Designing a minibinder for a MobA-like NTP transferase domain

The target is a MobA-like NTP transferase domain-containing protein from Lentisphaerota.

Target sequence: MNKLNGDISLAAIVLAAGEGSRFGKPKWQGEFQGKTFLETIQEKLILSGFSDIICVKQKSFDIKIENLLYVDNPTPELGMISSLYYALKSYPEFKGYLILPVDHPMVDVHTIKKLKSAFNPEKCQIVRPVFNSFPGHPIVIKGKLFSILKTPCYSGGLRQLIKDSGFKVLDVKVNDPNILKNVNYSSDLDK

Starting binder: NEEKIEELKEVLVFMIDPKYQSLLKEEIKKKKTPKDIIKTFKEFAEKRGLLSESTKEIIEFLE

Computed backbone of the complex, before any changes:
């Protein structure tokens, strides 16, 4: 109704509820050059122009990073789709959401900016980065997805949800292979 | 088509933990179809505890 004050922008959703069971620590605590993956991602999202950054975590995670909108996922065992559900339930007002798993901290700021710029909810409802024909993370999804995702579960996960939505997908070519690279907690990143 | 097969192999090798890259490269070297290559990758990664949910999602988009 009030168009002048209703300028809803993109929010970012960082999926940080995962356990790093291989390493005994939550994935958000993985480090690269003295910063956690979560701190690294937050910095890149701020540099990419995001003001609203939602961080989905487990309640038990004691995360002290300022300027994040925290959302607890009480059912992290239901996978990434459950984290998306709780983020959308808590913050349903945005026109779109850029979704980035915390274990992809190396995605380039330029890539994030390109995906943000390509999002037009009147023309496409999903924006995916593609490196050499391979789609990866992050993705941008139109906020109307919440009309379909009514529980913290979805059979077939995010891929099936996108398929069932009928949303038009825009593949954005990028020169960033890091859209495909999840990063383990280990010190192998120090190279 | 052969070029795309080699691209898929290179991407999957890139996606895996560096210490396993040479071993994976050998296991997929003679695979000829995307289906066989992806299956081999998934078995390789799962056996070693390397198949994260975000990696599974990327692989599912390729299928």
């Amino acid at each position: 109704m009030n168009k002048l004050n209703g300028d809803i922008s993109l929010a970012a959703i960082v999926l940080a509820a995962g356990e790093g069971s291989r390493f005994g620590k939550p994935k958000w605590q993985g480090e690269f050059q003295g910063k956690t993956f979560l701190e690294t991602i937050q910095e890149k999202l701020i540099l990419s122009g995001f003001s609203d950054i939602i961080c989905v975590k487990q309640k038990s995670f004691d995360i002290k990073i300022e300027n994040l909108l925290y959302v607890d996922n009480p059912t992290p065992e239901l996978g990434m789709i459950s984290s998306l559900y709780y983020a959308l339930k808590s913050y349903p007002e945005f026109k779109g959401y850029l979704i980035l798993p915390v274990d992809h901290p190396m995605v380039d700021v330029h890539t994030i900016k390109k995906l943000k710029s390509a999002f037009n909810p009147e023309k496409c409802q999903i924006v995916r980065p593609v490196f050499n024909s391979f789609p990866g993370h992050p993705i941008v999804i139109k906020g109307k997805l919440f009309s379909i995702l009514k529980t913290p579960c979805y059979s077939g996960g995010l891929r099936q949800l996108i398929k069932d939505s009928g949303f038009k997908v825009l593949d954005v070519k990028v020169n960033d292979p890091n859209i495909l690279k999840n990063v383990n907690y280990s010190s192998d990143l120090d190279k | 088509n052969e070029e795309k097969i080699e691209e898929l192999k290179e991407v999957l090798v890139f996606m895996i933990d560096p210490k396993y890259q040479s071993l994976l490269k050998e296991e997929i070297k003679k695979k000829k179809t995307p289906k066989d290559i992806i299956k081999t990758f998934k078995e390789f990664a799962e056996k070693r505890g390397l198949l994260s949910e975000s990696t599974k999602e990327i692989i599912e988009f390729l299928e």

All structures and binding outcomes here are computed predictions, with no laboratory measurements behind them.

What happens when the binder's isoleucine 58 changes to phenylalanine and glutamate 60 to tryptophan? Both sit in helix 4, where Ile58 packs against the target's His137 and Leu180, and Glu60 hydrogen-bonds through its backbone to the target's Arg159. Predicted binding is weaker than for the starting design, which remains the parent for the next trial. Phe58 trades His137 for the target's Phe134, and Trp60 rests on Arg159 without the hydrogen bond. The added bulk may shift the helix, though neither replacement can be blamed individually.

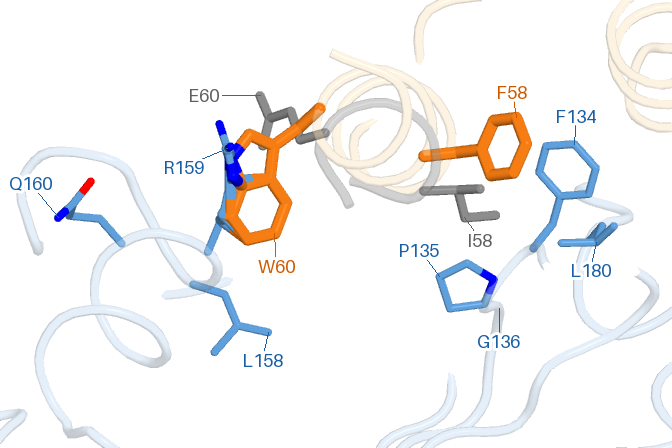
Isoleucine 58 to phenylalanine and glutamate 60 to tryptophan, with old side chains gray, new ones orange and target residues, including Phe134, Arg159 and Leu180, blue. The close-ups each come from a single predicted structure, whose polar contacts are dashed; the text counts only contacts that most of the models share.

What does glutamate 53 to aspartate do? In helix 4, Glu53 lies against the target's Gly79 and Met80 and hydrogen-bonds to the Met80 backbone. Predicted binding is essentially unchanged, and the parent stays. Asp53 loses the packing but keeps the hydrogen bond, which may be enough here.

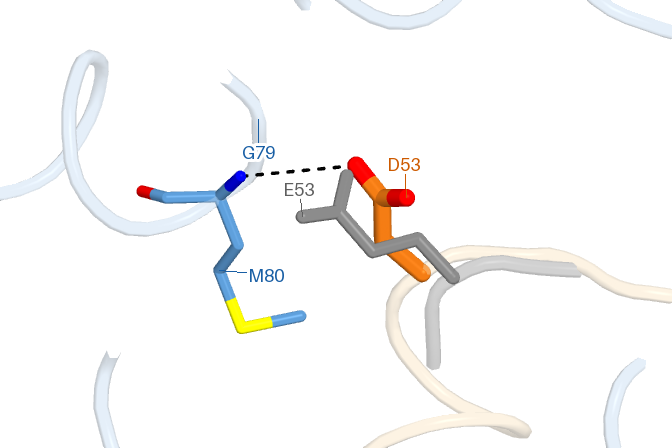
Glutamate 53 to aspartate, beside the target's Gly79 and Met80.

How does serine 52 to alanine fare? This loop residue only grazes the target's Lys27, Asp103 and Asn182. The replacement is predicted to be helpful and enters the parent. Ala52 makes the same faint contacts, so they do not explain the gain.

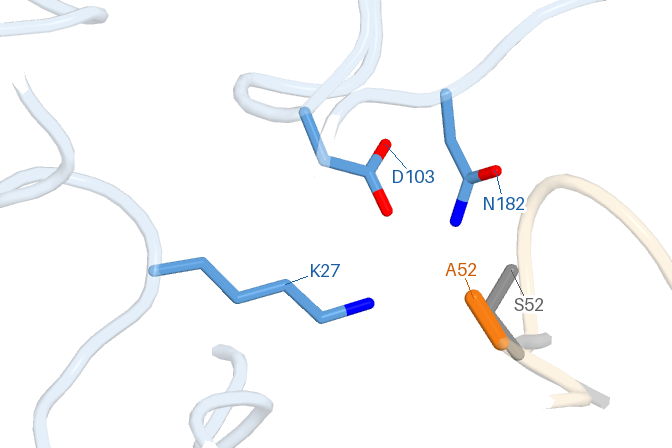
Serine 52 to alanine, with the target's Lys27, Asp103 and Asn182.

What follows from proline 18 to lysine? Pro18, in helix 2, rests against the target's Asp188. The modelled interface improves, and Lys18 is carried forward. It keeps the packing and adds a hydrogen bond to the Asp188 backbone, while the binder's Asp17 gains one to the target's Asn184. These bonds probably help, as may a positive charge between two nearby aspartates.

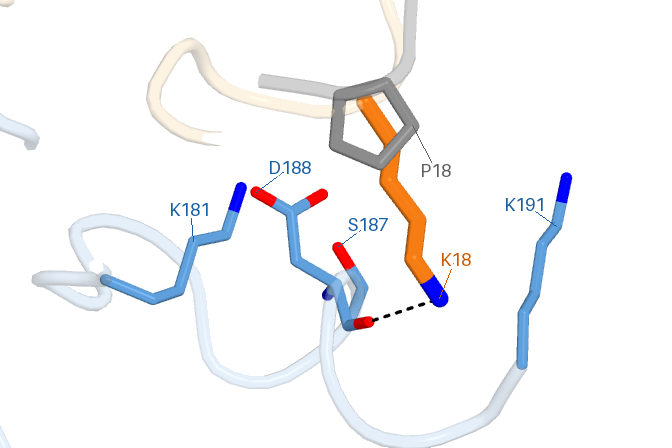
Proline 18 to lysine, with the target's Lys181, Asp188 and Lys191.

What is the effect of arginine 48 to aspartate? Arg48, in helix 3, just brushes the target's Arg22. Predicted binding is greatly reduced, so Arg48 stays. Although Asp48 makes a backbone hydrogen bond to Arg22, the binder's Asp17 and Lys18 lose theirs to the target's Asn184 and Asp188. Removing a repulsion looks attractive, but the charge reversal seems to unsettle the neighboring patch.

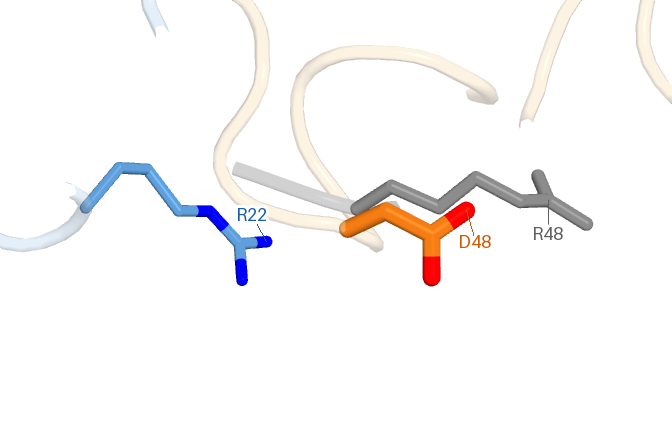
Arginine 48 to aspartate, near the target's Arg22.

What about phenylalanine 61 to tyrosine? Phe61, in helix 4, packs against the target's Pro135. The replacement is predicted to be harmless, with no clear gain, and is not adopted. Tyr61 keeps Pro135 and also reaches the target's Arg159, suggesting that the hydroxyl fits but adds little.

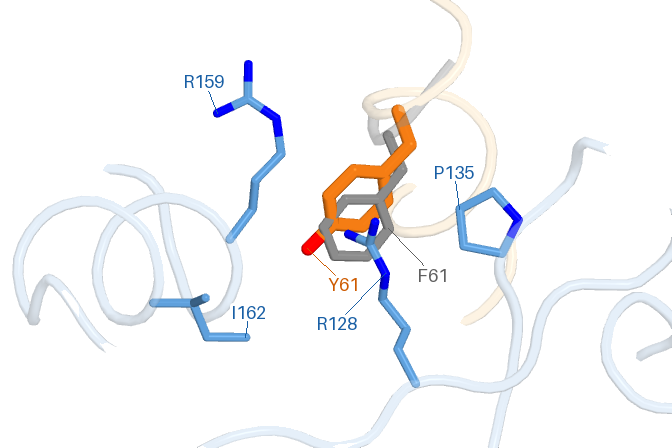
Phenylalanine 61 to tyrosine, with the target's Arg128, Pro135 and Arg159.

How does the calculation treat isoleucine 58 to methionine? In the current parent, Ile58 nestles against the target's Gly136, His137 and Leu180. The replacement is disfavored and dropped. Met58 touches the same residues, but the binder's Lys18 loses its bond to the target's Asp188 backbone. Taken with the phenylalanine trial, this suggests that a compact, branched side chain seats the helix best.

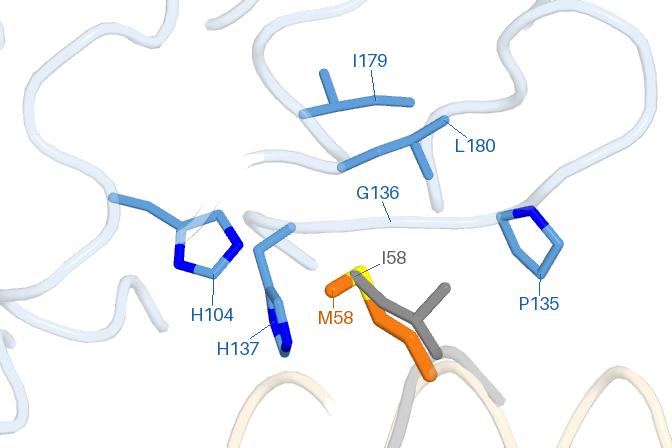
Isoleucine 58 to methionine, with the target's Gly136, His137 and Leu180.

What comes of phenylalanine 14 to isoleucine? From helix 1, Phe14 packs against the target's Pro177 and Lys181 and makes a backbone hydrogen bond to Lys181. Predicted binding is weaker, and the parent is retained. Ile14 keeps that bond but loses both packing contacts, and the Lys18 hydrogen bond goes too. The broad ring probably covers a surface that isoleucine cannot reach.

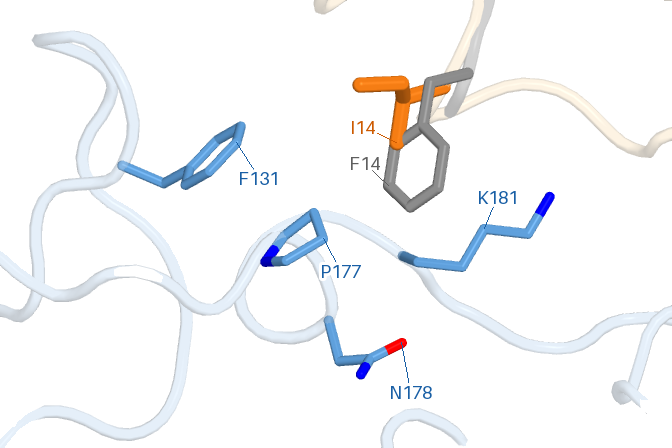
Phenylalanine 14 to isoleucine, with the target's Pro177 and Lys181.

What if aspartate 17 to glutamate is paired with glycine 49 to tyrosine? Both are in loops. Asp17 hydrogen-bonds to the target's Asn184, packs against Asn184 and Tyr185, and sits near the like-charged Asp188, while Gly49 scarcely meets the target's Arg22. The pair is predicted to be harmful and is discarded. Glu17 forms a salt bridge with Arg22 and Tyr49 leans on it, but Glu17 leaves Asn184 and Tyr185 while staying close to Asp188, and the Lys18 bond is lost. The new contacts apparently fail to repay the old ones, though the two effects cannot be separated.

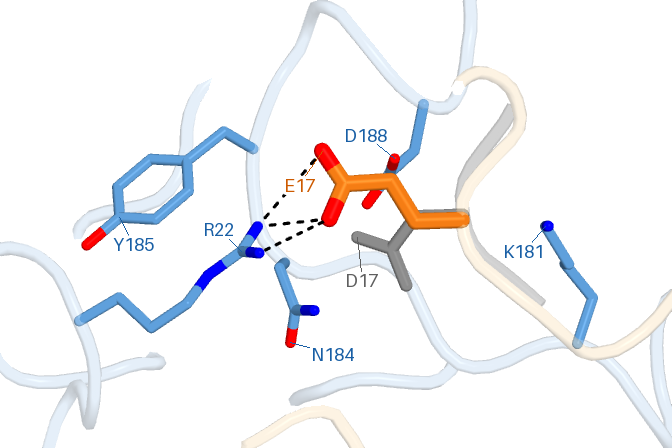
Aspartate 17 to glutamate, with the target's Arg22, Asn184, Tyr185 and Asp188.

Where does leucine 8 to glycine lead? Leu8, in helix 1, packs against the target's Phe134. The modelled interface deteriorates sharply, with no reliable placement of the binder, so Leu8 stays. Glycine removes a hydrophobic contact and tends to destabilize helices, and either could be responsible.

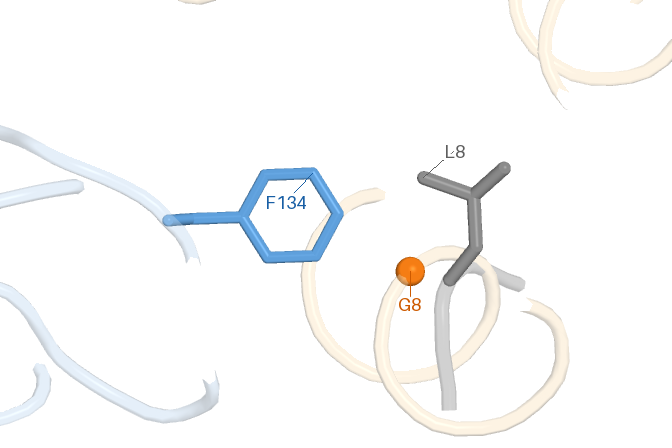
Leucine 8 to glycine, beside the target's Phe134.

How does glutamate 53 to valine turn out? Glu53 still packs on the target's Gly79 and Met80 and bonds to the Met80 backbone. The calculation strongly disfavors valine and finds no trustworthy binding arrangement, so the parent stands. Unlike aspartate, valine has no polar tip to offer that backbone, and its branched shape may also suit the helix poorly.

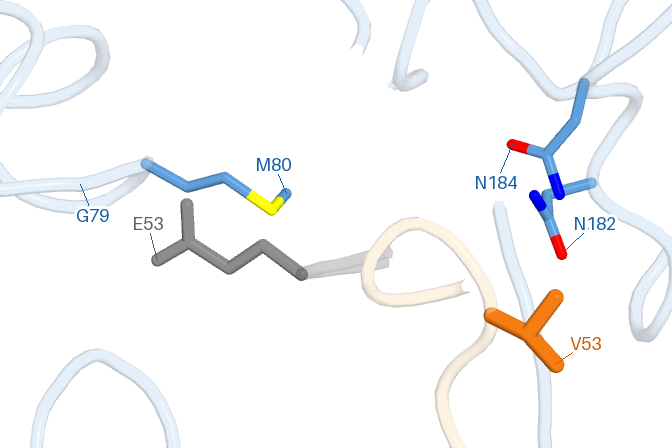
Glutamate 53 to valine, laid onto the parent's pose, with the target's Gly79, Met80, Asn182 and Asn184.

And glutamate 53 to glutamine? The same contacts with the target's Gly79 and Met80 are at stake. Predicted binding is about the same, and Glu53 is kept. Gln53 packs against Met80 without the hydrogen bond, so neither that bond nor the negative charge appears essential. A polar side chain retaining either the bond or the packing seems sufficient.

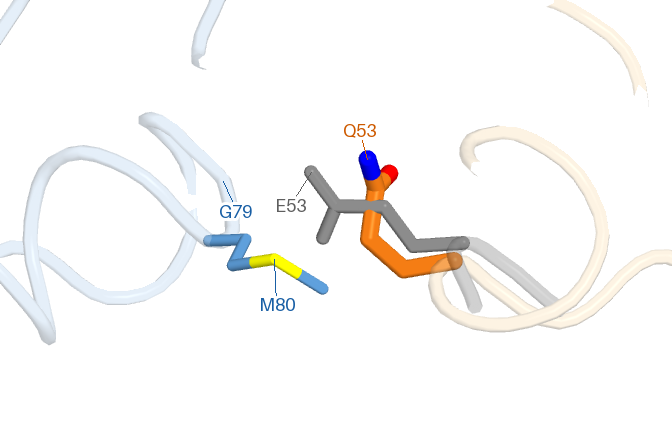
Glutamine in place of glutamate 53, with the target's Gly79 and Met80.

What results from phenylalanine 61 to tryptophan together with leucine 62 to methionine? At the end of helix 4, Phe61 touches the target's Pro135 and Leu62 its Phe134. Predicted binding is stronger, and both replacements join the parent. Trp61 spreads across the target's Pro135, Gly136, Ile139 and Arg159, while Met62 keeps Phe134. The larger ring plausibly fills space that phenylalanine and tyrosine leave open, but the credit belongs to the pair.

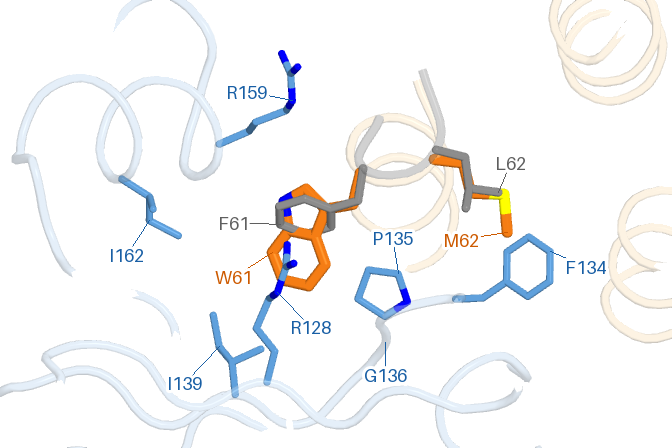
Phenylalanine 61 to tryptophan and leucine 62 to methionine, with the target's Phe134, Pro135, Gly136, Ile139 and Arg159.

What does glutamate 57 to aspartate bring? Glu57, in helix 4, lies against the target's His137. Predicted binding is much as before, and the parent stays. Asp57 keeps both the contact and the charge, so the extra length seems unimportant.

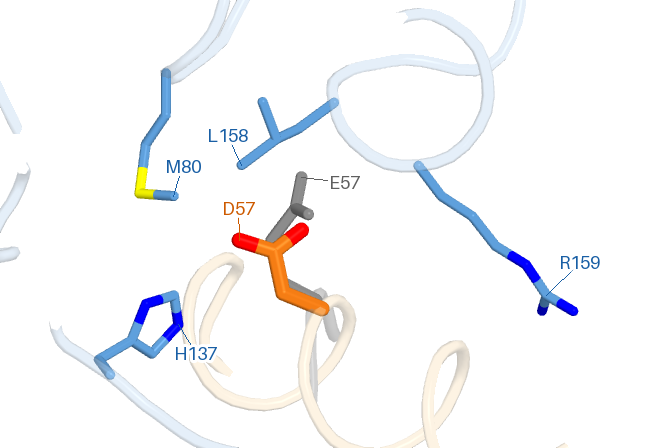
Glutamate 57 to aspartate, with the target's Met80, His137 and Leu158.

What happens with serine 54 to arginine? Ser54, in helix 4, packs against the target's Pro101, hydrogen-bonds to its Asp103 and makes a backbone hydrogen bond to its His137. The replacement is predicted to be very harmful and is dropped, with no dependable model of the complex. Arginine could in principle pair with Asp103, but it is probably far too large for this enclosed spot.

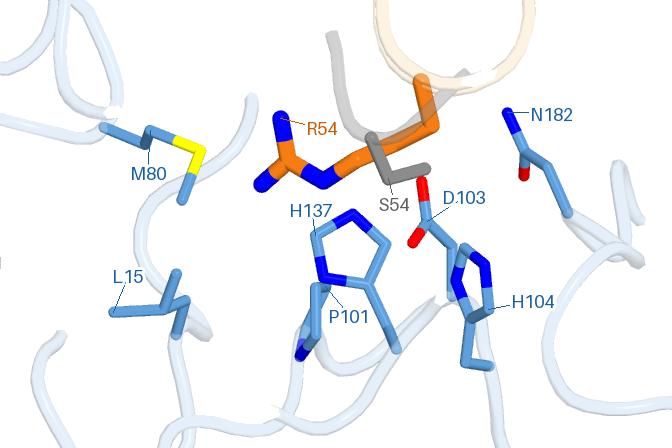
Serine 54 to arginine, with the target's Pro101, Asp103, His104 and His137.

How do lysine 4 to glutamate and glutamate 53 to lysine fare together? Lys4, in helix 1, has no lasting contact with the target, whereas Glu53 engages the target's Gly79 and Met80. Predicted binding is much weaker, and neither is kept. Glu4 also makes no steady contact, and Lys53 only skims the target's Pro76, Glu77, Gly79 and Met80. The binder's Lys18 loses its hydrogen bond, and its Lys19 leaves the target's Tyr185. Position 53 is the likelier cause, since lysine keeps neither the bond nor the packing there, but this trial does not isolate it.

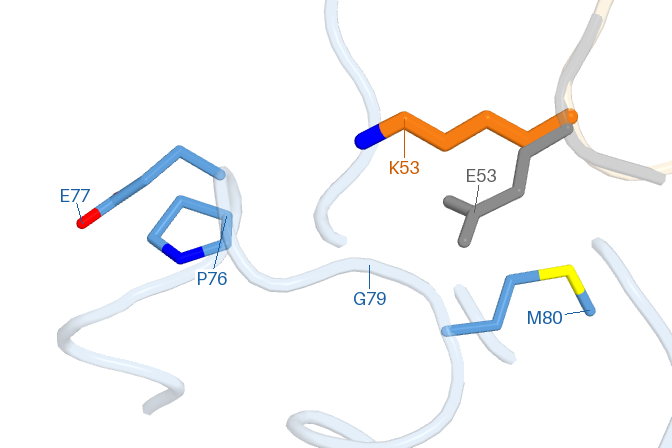
Glutamate 53 to lysine, with the target's Pro76, Glu77, Gly79 and Met80.

What is the effect of isoleucine 16 to valine? This loop residue makes a backbone hydrogen bond to the target's Lys181. The modelled interface deteriorates, so Ile16 stays. Val16 keeps that bond and the binder's Asp17 gains a salt bridge to the target's Arg22, but Lys18 loses all contact with the target's Asp188. The smaller side chain may let the loop shift.

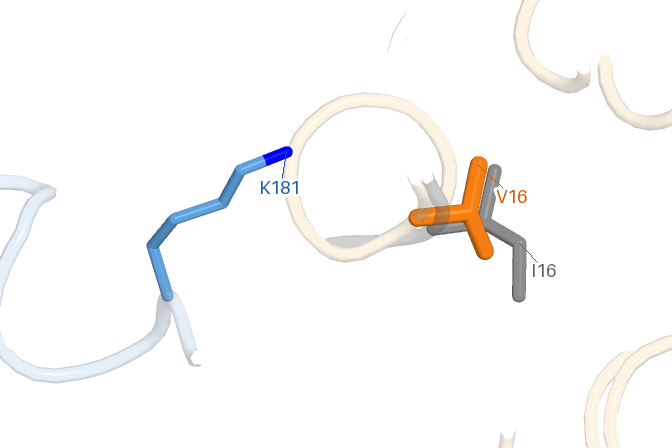
Isoleucine 16 to valine, beside the target's Lys181.

Which design comes out best? It combines serine 52 to alanine, proline 18 to lysine, phenylalanine 61 to tryptophan and leucine 62 to methionine. Its interface is modelled with confidence, and its predicted binding is far stronger than that of the starting design.

Final binder: NEEKIEELKEVLVFMIDKKYQSLLKEEIKKKKTPKDIIKTFKEFAEKRGLLAESTKEIIEWME

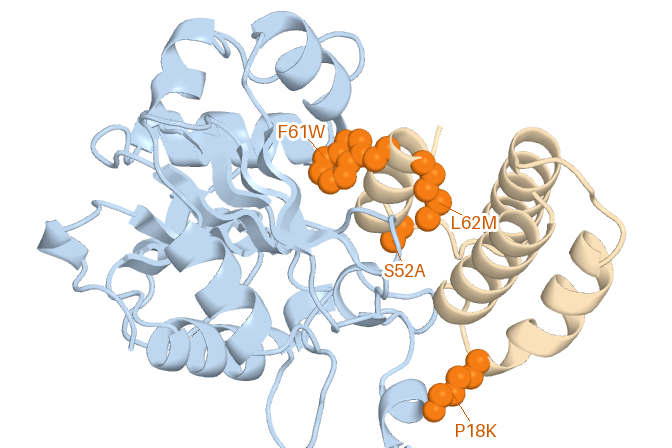
The final complex, with the target pale blue, the binder pale orange and side chains that differ from the start as orange spheres.

What does this target want from a binder? The predictions favor hydrophobic cover from helices 1 and 4. The binder's Leu8, Val11 and Met62 meet the target's Phe134, aromatic Phe14 covers its Pro177 and Lys181, and branched Ile58 fits against its Gly136, His137 and Leu180. Tryptophan at 61, tested together with Met62, gives broad coverage around the target's Pro135.

Among the polar contacts, the predictions favor a small serine at binder position 54 facing the target's Asp103, and glutamate, aspartate or glutamine at 53 beside the target's Met80. Either acid serves at 57, and alanine is preferred to serine at 52. The binder's Ile16, Asp17 and Lys18 hold the target's Lys181, Asn184 and Asp188, and the Lys18 hydrogen bond vanishes in many disfavored variants.

The calculations argue against bulk at binder position 54, valine and probably lysine at 53, departures from isoleucine at 58, smaller side chains at 8, 14 and 16, and aspartate at 48. They also disfavor gaining contacts with the target's Arg22 at the expense of those with its Asn184 and Asp188.